A phenylalanine sits on one of this target's helices, in a stretch of surface where leucines mingle with arginines and acidic side chains. The target is an IrrE N-terminal-like domain-containing protein from Betaproteobacteria, possibly just one domain of it, and its partner here is a 63-residue minibinder. All structures and effects on binding are computed, and none has been tested experimentally.

The target sequence: MPSGPGYRTRTDGIIVPPRSKDNIAANAAVLREFLRLQDRPYFPVVEVYEALDLLYEGARFEVLEMEEMGNDHGRTYPDKNLIFIREDVYEKACKGEARDRFTMCHELGHLMMHRGVALSRIDPRNPPKIYRNSEWQADTFASHLLMPSSLIARCRSPLPVTTDFGVSIDAALARWGDMNKA

The starting binder: MTKKELAKKAIKKYAEENGISESRAKKLEKFIIFLLEESDAESDEAIEDFVRDFIESYAQKQQ

The predicted pose of the binder on its target:
Amino acid sequence: MPSGPGYRTRTDGIIVPPRSKDNIAANAAVLREFLRLQDRPYFPVVEVYEALDLLYEGARFEVLEMEEMGNDHGRTYPDKNLIFIREDVYEKACKGEARDRFTMCHELGHLMMHRGVALSRIDPRNPPKIYRNSEWQADTFASHLLMPSSLIARCRSPLPVTTDFGVSIDAALARWGDMNKA
Amino acid sequence: MTKKELAKKAIKKYAEENGISESRAKKLEKFIIFLLEESDAESDEAIEDFVRDFIESYAQKQQ
Repeated sequence: MPSGPGYRTRTDGIIVPPRSKDNIAANAAVLREFLRLQDRPYFPVVEVYEALDLLYEGARFEVLEMEEMGNDHGRTYPDKNLIFIREDVYEKACKGEARDRFTMCHELGHLMMHRGVALSRIDPRNPPKIYRNSEWQADTFASHLLMPSSLIARCRSPLPVTTDFGVSIDAALARWGDMNKA
Repeated sequence: MTKKELAKKAIKKYAEENGISESRAKKLEKFIIFLLEESDAESDEAIEDFVRDFIESYAQKQQ
């Protein structure tokens, strides 16, 4: 299996060109706008995966068994336009489980933002600045894709964010905190 | 004509007008119908406008 960024493992990220939160949020907004999803609170990640070819010609995903994926919830090879999702993750995402939907959005972040990047694994003893960490970038992308600032600004508390956007309370609290910082 | 039937007809029309292959038009169809079934577009005109706008925007990004 060729190497590539794994989902959010403590040792599996790669060093990427830096991106600010605003740059990442803009990438998420571009994706939503392209698919006419900018005004929908609930991001339909499973349906978007069925339409990956519309985003990038030839892009596709495959669902792989637990044995093949091991501890990797997802794997993305951006230069091959290919995402692998572990079968339990995919099944739970189809049922609307927030964590698994986030995982699939995280892999979309790799597909969109991490093309043409040389593979340079992060050494946990000497980590790069966070904004050069592939996993931080993909997590930030997933967060903004699922919870666009313009839509969550209308919420009066974090609880409607969880239900309307289909995200975990932890993810909702993190975004809510960011939006309400003075 | 049902919302779904109207959408399929419009998709075929505008995909052909924009040089989109039959294979790709089928993928557009599935996603566009998903969007329409969750939208407030109910008149024939609103449905056709939605489909045209989506396909023309999509085709422009492919150029």

That phenylalanine is the target's F34. In the starting model, the binder's third helix lies against it and reaches the target's R36. The binder's second helix rests its hydrophobic side chains on a patch that includes the target's L35, L37, A51 and L54, with salt bridges around the edge. Mutations always refer to the binder, and each variant is built on the baseline, the best design so far.

True or false: E38->G makes this a weaker binder. True, it is predicted to be weaker. The binder's E38, on the second helix, forms a salt bridge with the target's R40, a loop residue that glycine only grazes. The binder's F34 picks up contacts with that loop, but losing the charge pair and placing a flexible glycine in a helix probably cost more.

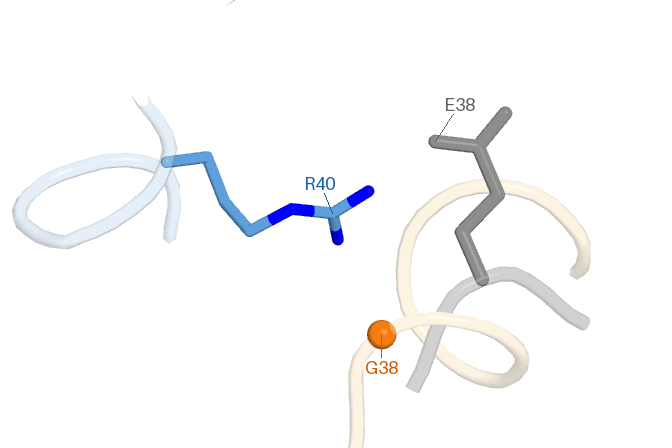
E38->G beside the target's R40, with the old side chain in gray, the new one in orange and target residues in blue. Dashes in these pictures mark polar contacts in a single prediction; the text follows the consensus of the predictions, so the two can differ.

Does the variant with F34->Y and E38->R lose affinity? Yes, predicted affinity falls. In the baseline, the binder's F34 packs against the target's P44 and E47. Tyrosine adds a hydroxyl to that ring, while arginine at 38 would face the like charge of the target's R40. Either could hurt, and the model finds no convincing placement for the variant.

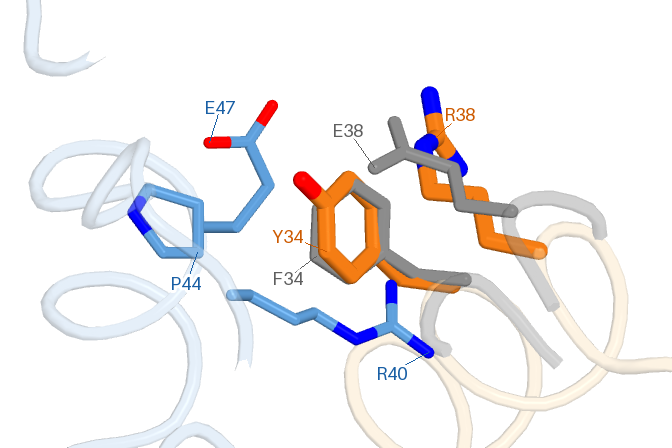
F34->Y and E38->R with the target's R40, P44 and E47.

Does F34->R alone help the binder stick? No, modelled binding is much worse, and no reliable pose emerges. An arginine might seem a good partner for the target's E47, but the result suggests that a flat, nonpolar ring against the target's P44 is worth more than a possible charge pair.

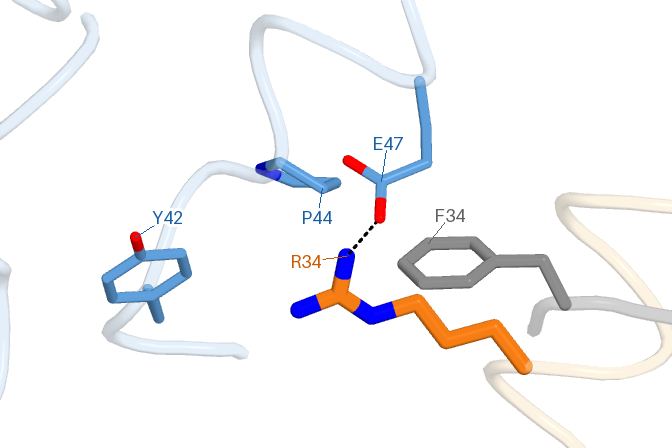
F34->R with the target's Y42, P44 and E47.

How does F31->L with F34->Q compare with the baseline? It probably underperforms by a wide margin. The binder's F31 spreads across the hydrophobic patch, touching the target's L35, L37, V48, A51 and L54. This variant shrinks that side chain and swaps the neighboring ring for a polar amide. It has no dependable pose, and the two effects cannot be separated here.

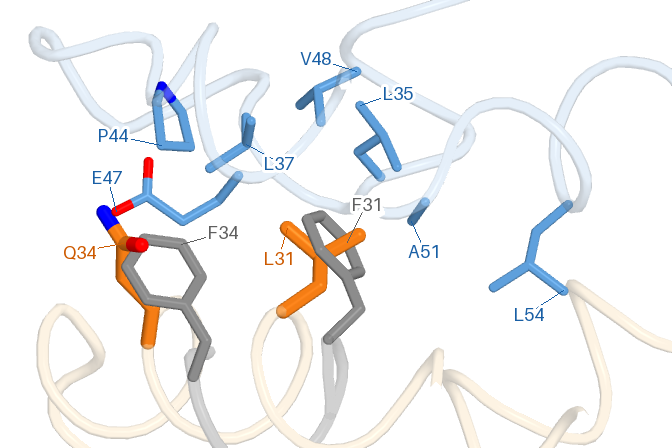
F31->L and F34->Q with the target's L35, L37, P44, E47, V48, A51 and L54.

Which way does binding move with F31->L and E38->L? Upward, in the prediction, and the pair enters the baseline. The binder's L31 makes a smaller footprint than the ring did, centered on the target's A51. Its L38 gives up the salt bridge but packs along the target's R40, with a backbone hydrogen bond as well. Arginine's stem is greasy enough to suit a leucine.

Neither mutation can claim the gain alone. Still, leucine is evidently acceptable at 31, which points to F34->Q as the likelier problem in the previous variant.

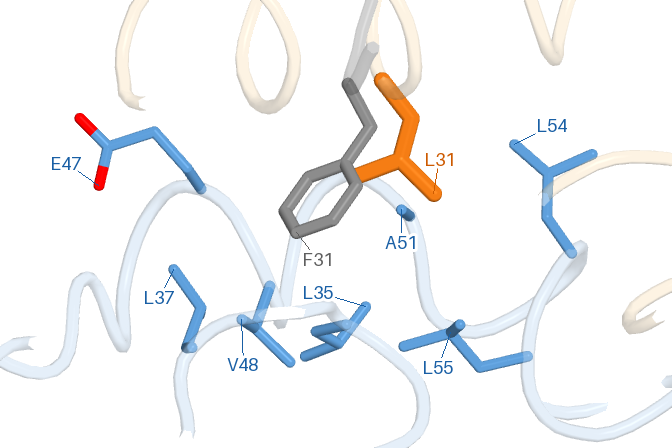
F31->L with the target's L35, L37, E47, V48, A51, L54 and L55.

True or false: F50->D weakens binding. True, according to the model. The binder's F50, on the third helix, packs against the target's R36. Aspartate carries the complementary charge but makes no lasting contact, perhaps because it is too short. Some hydrophobic packing along the binder's second helix disappears too.

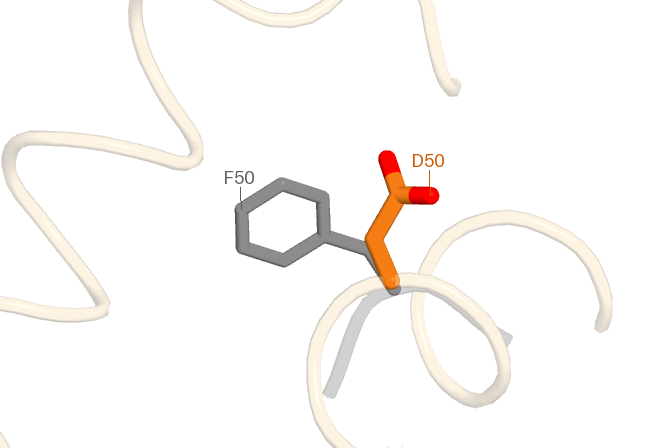
F50->D, with the old binder laid onto the new pose and no target residue close enough to draw.

Does the L31->E variant lose affinity? Yes, the predicted loss is large, and the model cannot settle on a pose. Where leucine rests on the target's A51, glutamate would push a charge into nonpolar surroundings. Shedding its water there is presumably too costly.

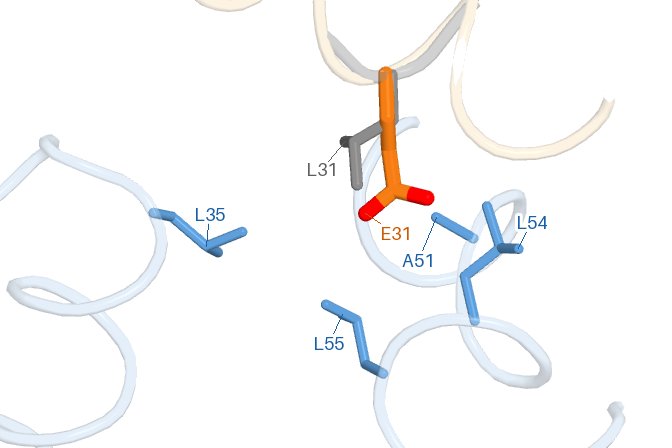
L31->E, laid onto the earlier design's pose, with the target's L35, A51, L54 and L55.

Do R24->E and L38->D make the binder stick better? No, computed binding is far worse, with no trustworthy pose. The binder's R24 packs on the target's L54, near the acidic D53 and E57, which could repel a glutamate. Aspartate at 38 might pair with the target's R40 but would sacrifice leucine's packing. The blame could lie with either.

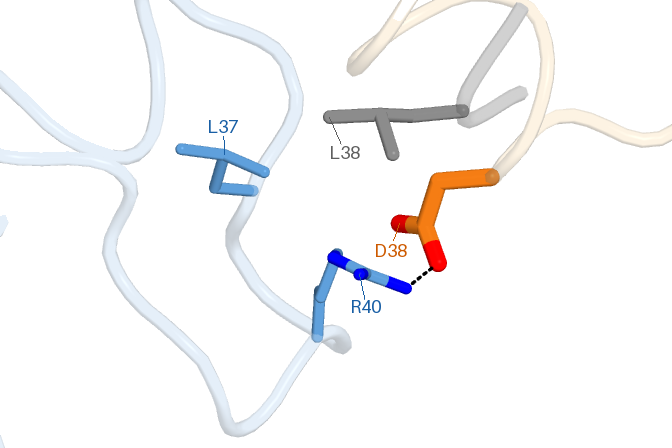
L38->D with the target's L37 and R40.

How does L35->F with F54->L measure up? It probably falls far short of the baseline. At binder position 35, the new ring keeps the target's L35 and L37 and also reaches V48, A51 and L54. At binder position 54, leucine leaves the target's F34 for its L54. Meanwhile, the salt bridge from the binder's K30 to the target's E50 breaks. The bulkier ring may be wedging the helix out of place, though the lost aromatic contact could matter just as much.

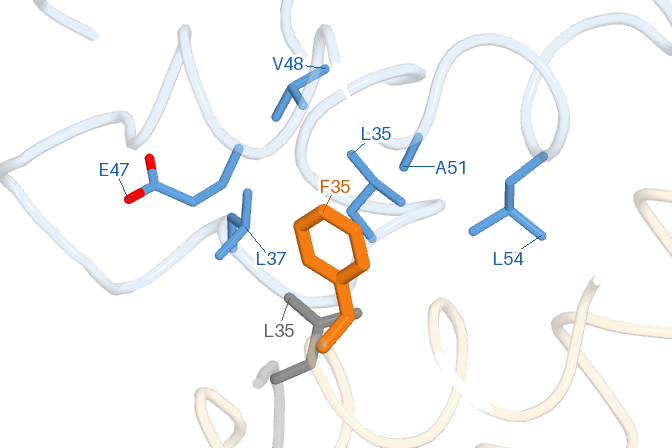
L35->F with the target's L35, L37, E47, V48, A51 and L54.

Which direction does K61->R take binding? Upward in the model, so the arginine stays. Near the end of the binder's third helix, both side chains pack on the target's F34 and hydrogen-bond to the backbone of its L55. Arginine's flat guanidinium group may do those jobs better, but the contacts themselves do not explain the gain.

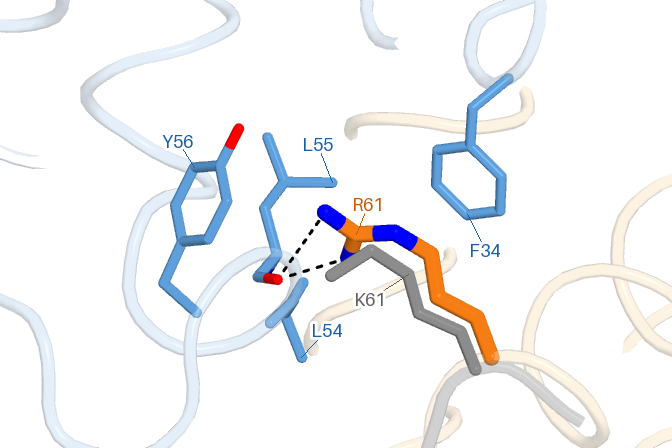
K61->R with the target's F34, L54, L55 and Y56.

True or false: K30->A with F50->H makes a weaker binder. True, and the predicted drop is steep. Alanine touches the target's E47 but cannot replace lysine's salt bridge to the target's E50. Histidine, like aspartate before it, fails to hold the contact with the target's R36. Both losses are plausible contributors.

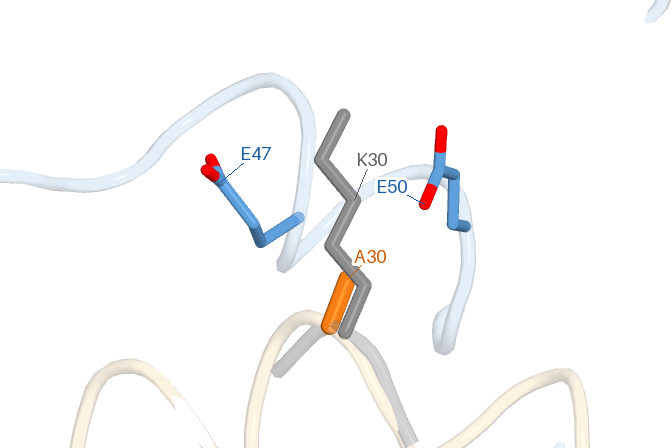
K30->A, with the old binder laid onto the new pose, near the target's E47 and E50.

Does the D53->S variant lose affinity? No, it is predicted to gain, and it becomes the baseline. On the binder's third helix, serine trades a salt bridge with the target's R36 for a hydrogen bond and keeps the backbone hydrogen bond. The binder's S57 now also bonds to that arginine and packs on the target's F34. The smaller, neutral residue may let this turn of helix sit more snugly.

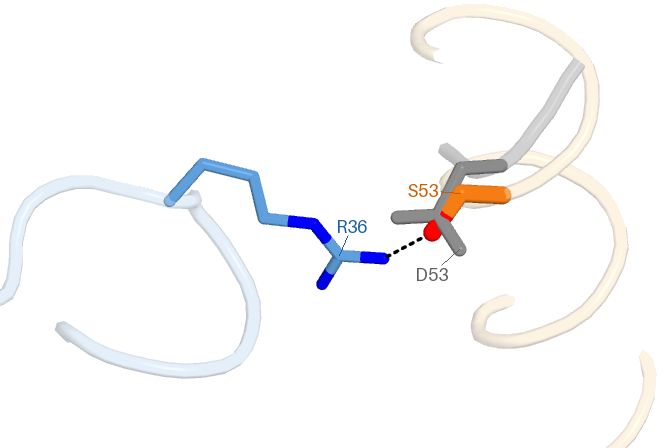
D53->S beside the target's R36.

Do S57->D and A59->L help the binder stick? Yes, modelled binding improves, and both are carried forward. The binder's D57 still packs on the target's F34 and turns serine's hydrogen bond with the target's R36 into a salt bridge. Position 59 has no consistent target contact before or after. The salt bridge is the more visible explanation, but leucine could contribute through the binder's own fold.

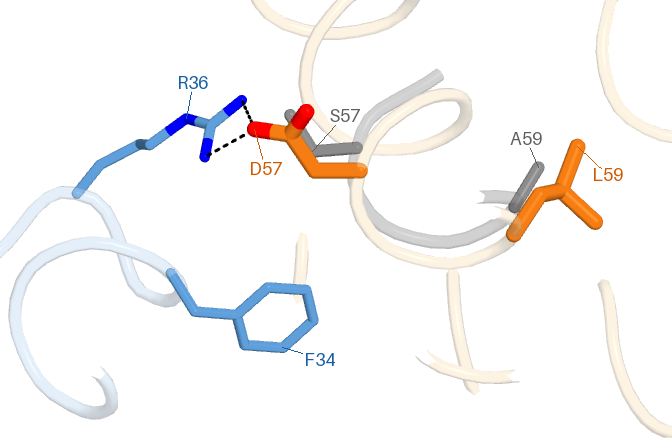
S57->D and A59->L with the target's F34 and R36.

How does L35->M fare against the baseline? It probably does far worse. Methionine touches the target's L35 and L37 just as leucine does, and the binder even gains packing nearby, so the contacts leave this drop unexplained. The position may be particular about shape, favoring leucine's compact branch.

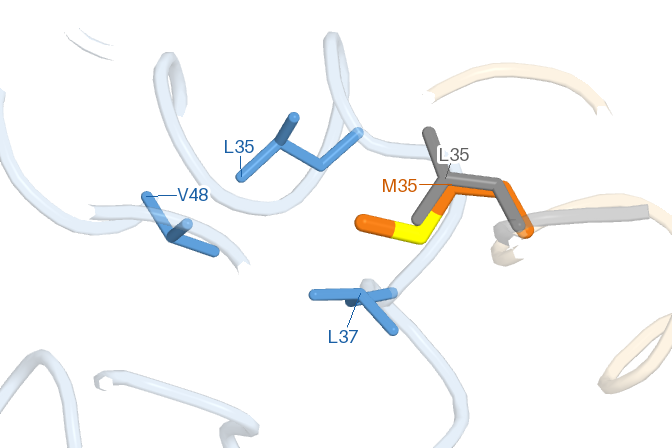
L35->M with the target's L35, L37 and V48.

Which way does binding go with R61->H? Downward, as computed. Histidine keeps the packing on the target's F34 and the hydrogen bond to its L55 backbone, and it packs on L55 too. However, the binder's Y58 loses touch with the target's F34. A shorter, stiffer side chain may disturb how its neighbors gather around that ring.

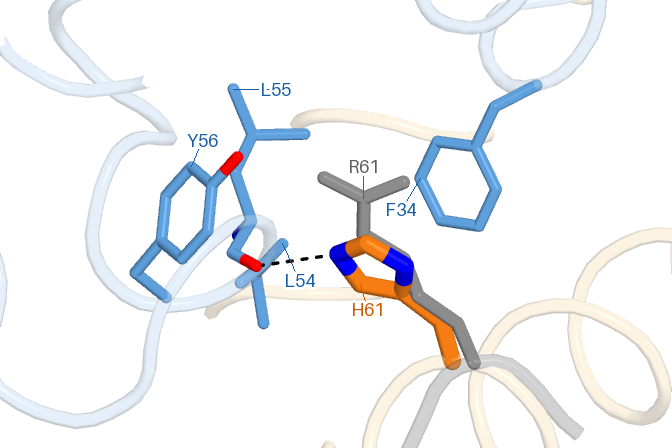
R61->H with the target's F34, L54, L55 and Y56.

The best design overall carries F31->L, E38->L, D53->S, S57->D, A59->L and K61->R. It is predicted to bind far better than the starting design, with a confidently modelled interface.

Its sequence: MTKKELAKKAIKKYAEENGISESRAKKLEKLIIFLLELSDAESDEAIEDFVRSFIEDYLQRQQ

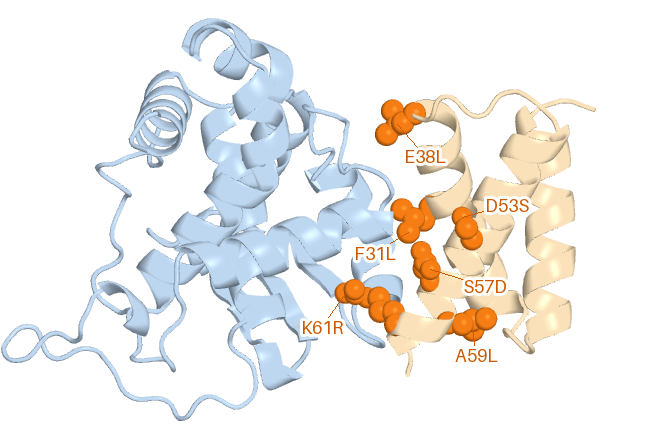
The final complex, with the target in pale blue, the binder in pale orange and side chains that differ from the start as orange spheres.

So what does this target want? On the binder's second helix, the predictions favor a nonpolar face: leucines at 28, 31 and 35 over the hydrophobic patch, phenylalanine at 34 against the target's P44, and leucine at 38 along the target's R40. They also favor keeping the binder's basic R24, K27 and K30 along the target's acidic rim, although that support comes from contacts and paired mutations.

On the third helix, the predictions favor surrounding the target's F34 with the binder's F54, Y58 and R61. The target's R36 is best met by phenylalanine at 50, serine at 53 and aspartate at 57. They argue against a charge at 31 or 34, methionine at 35, glycine at 38, aspartate at 50 and histidine at 61. In these models, an opposite charge nearby is a poor reason to give up good packing, and extra contacts do not guarantee a better fit.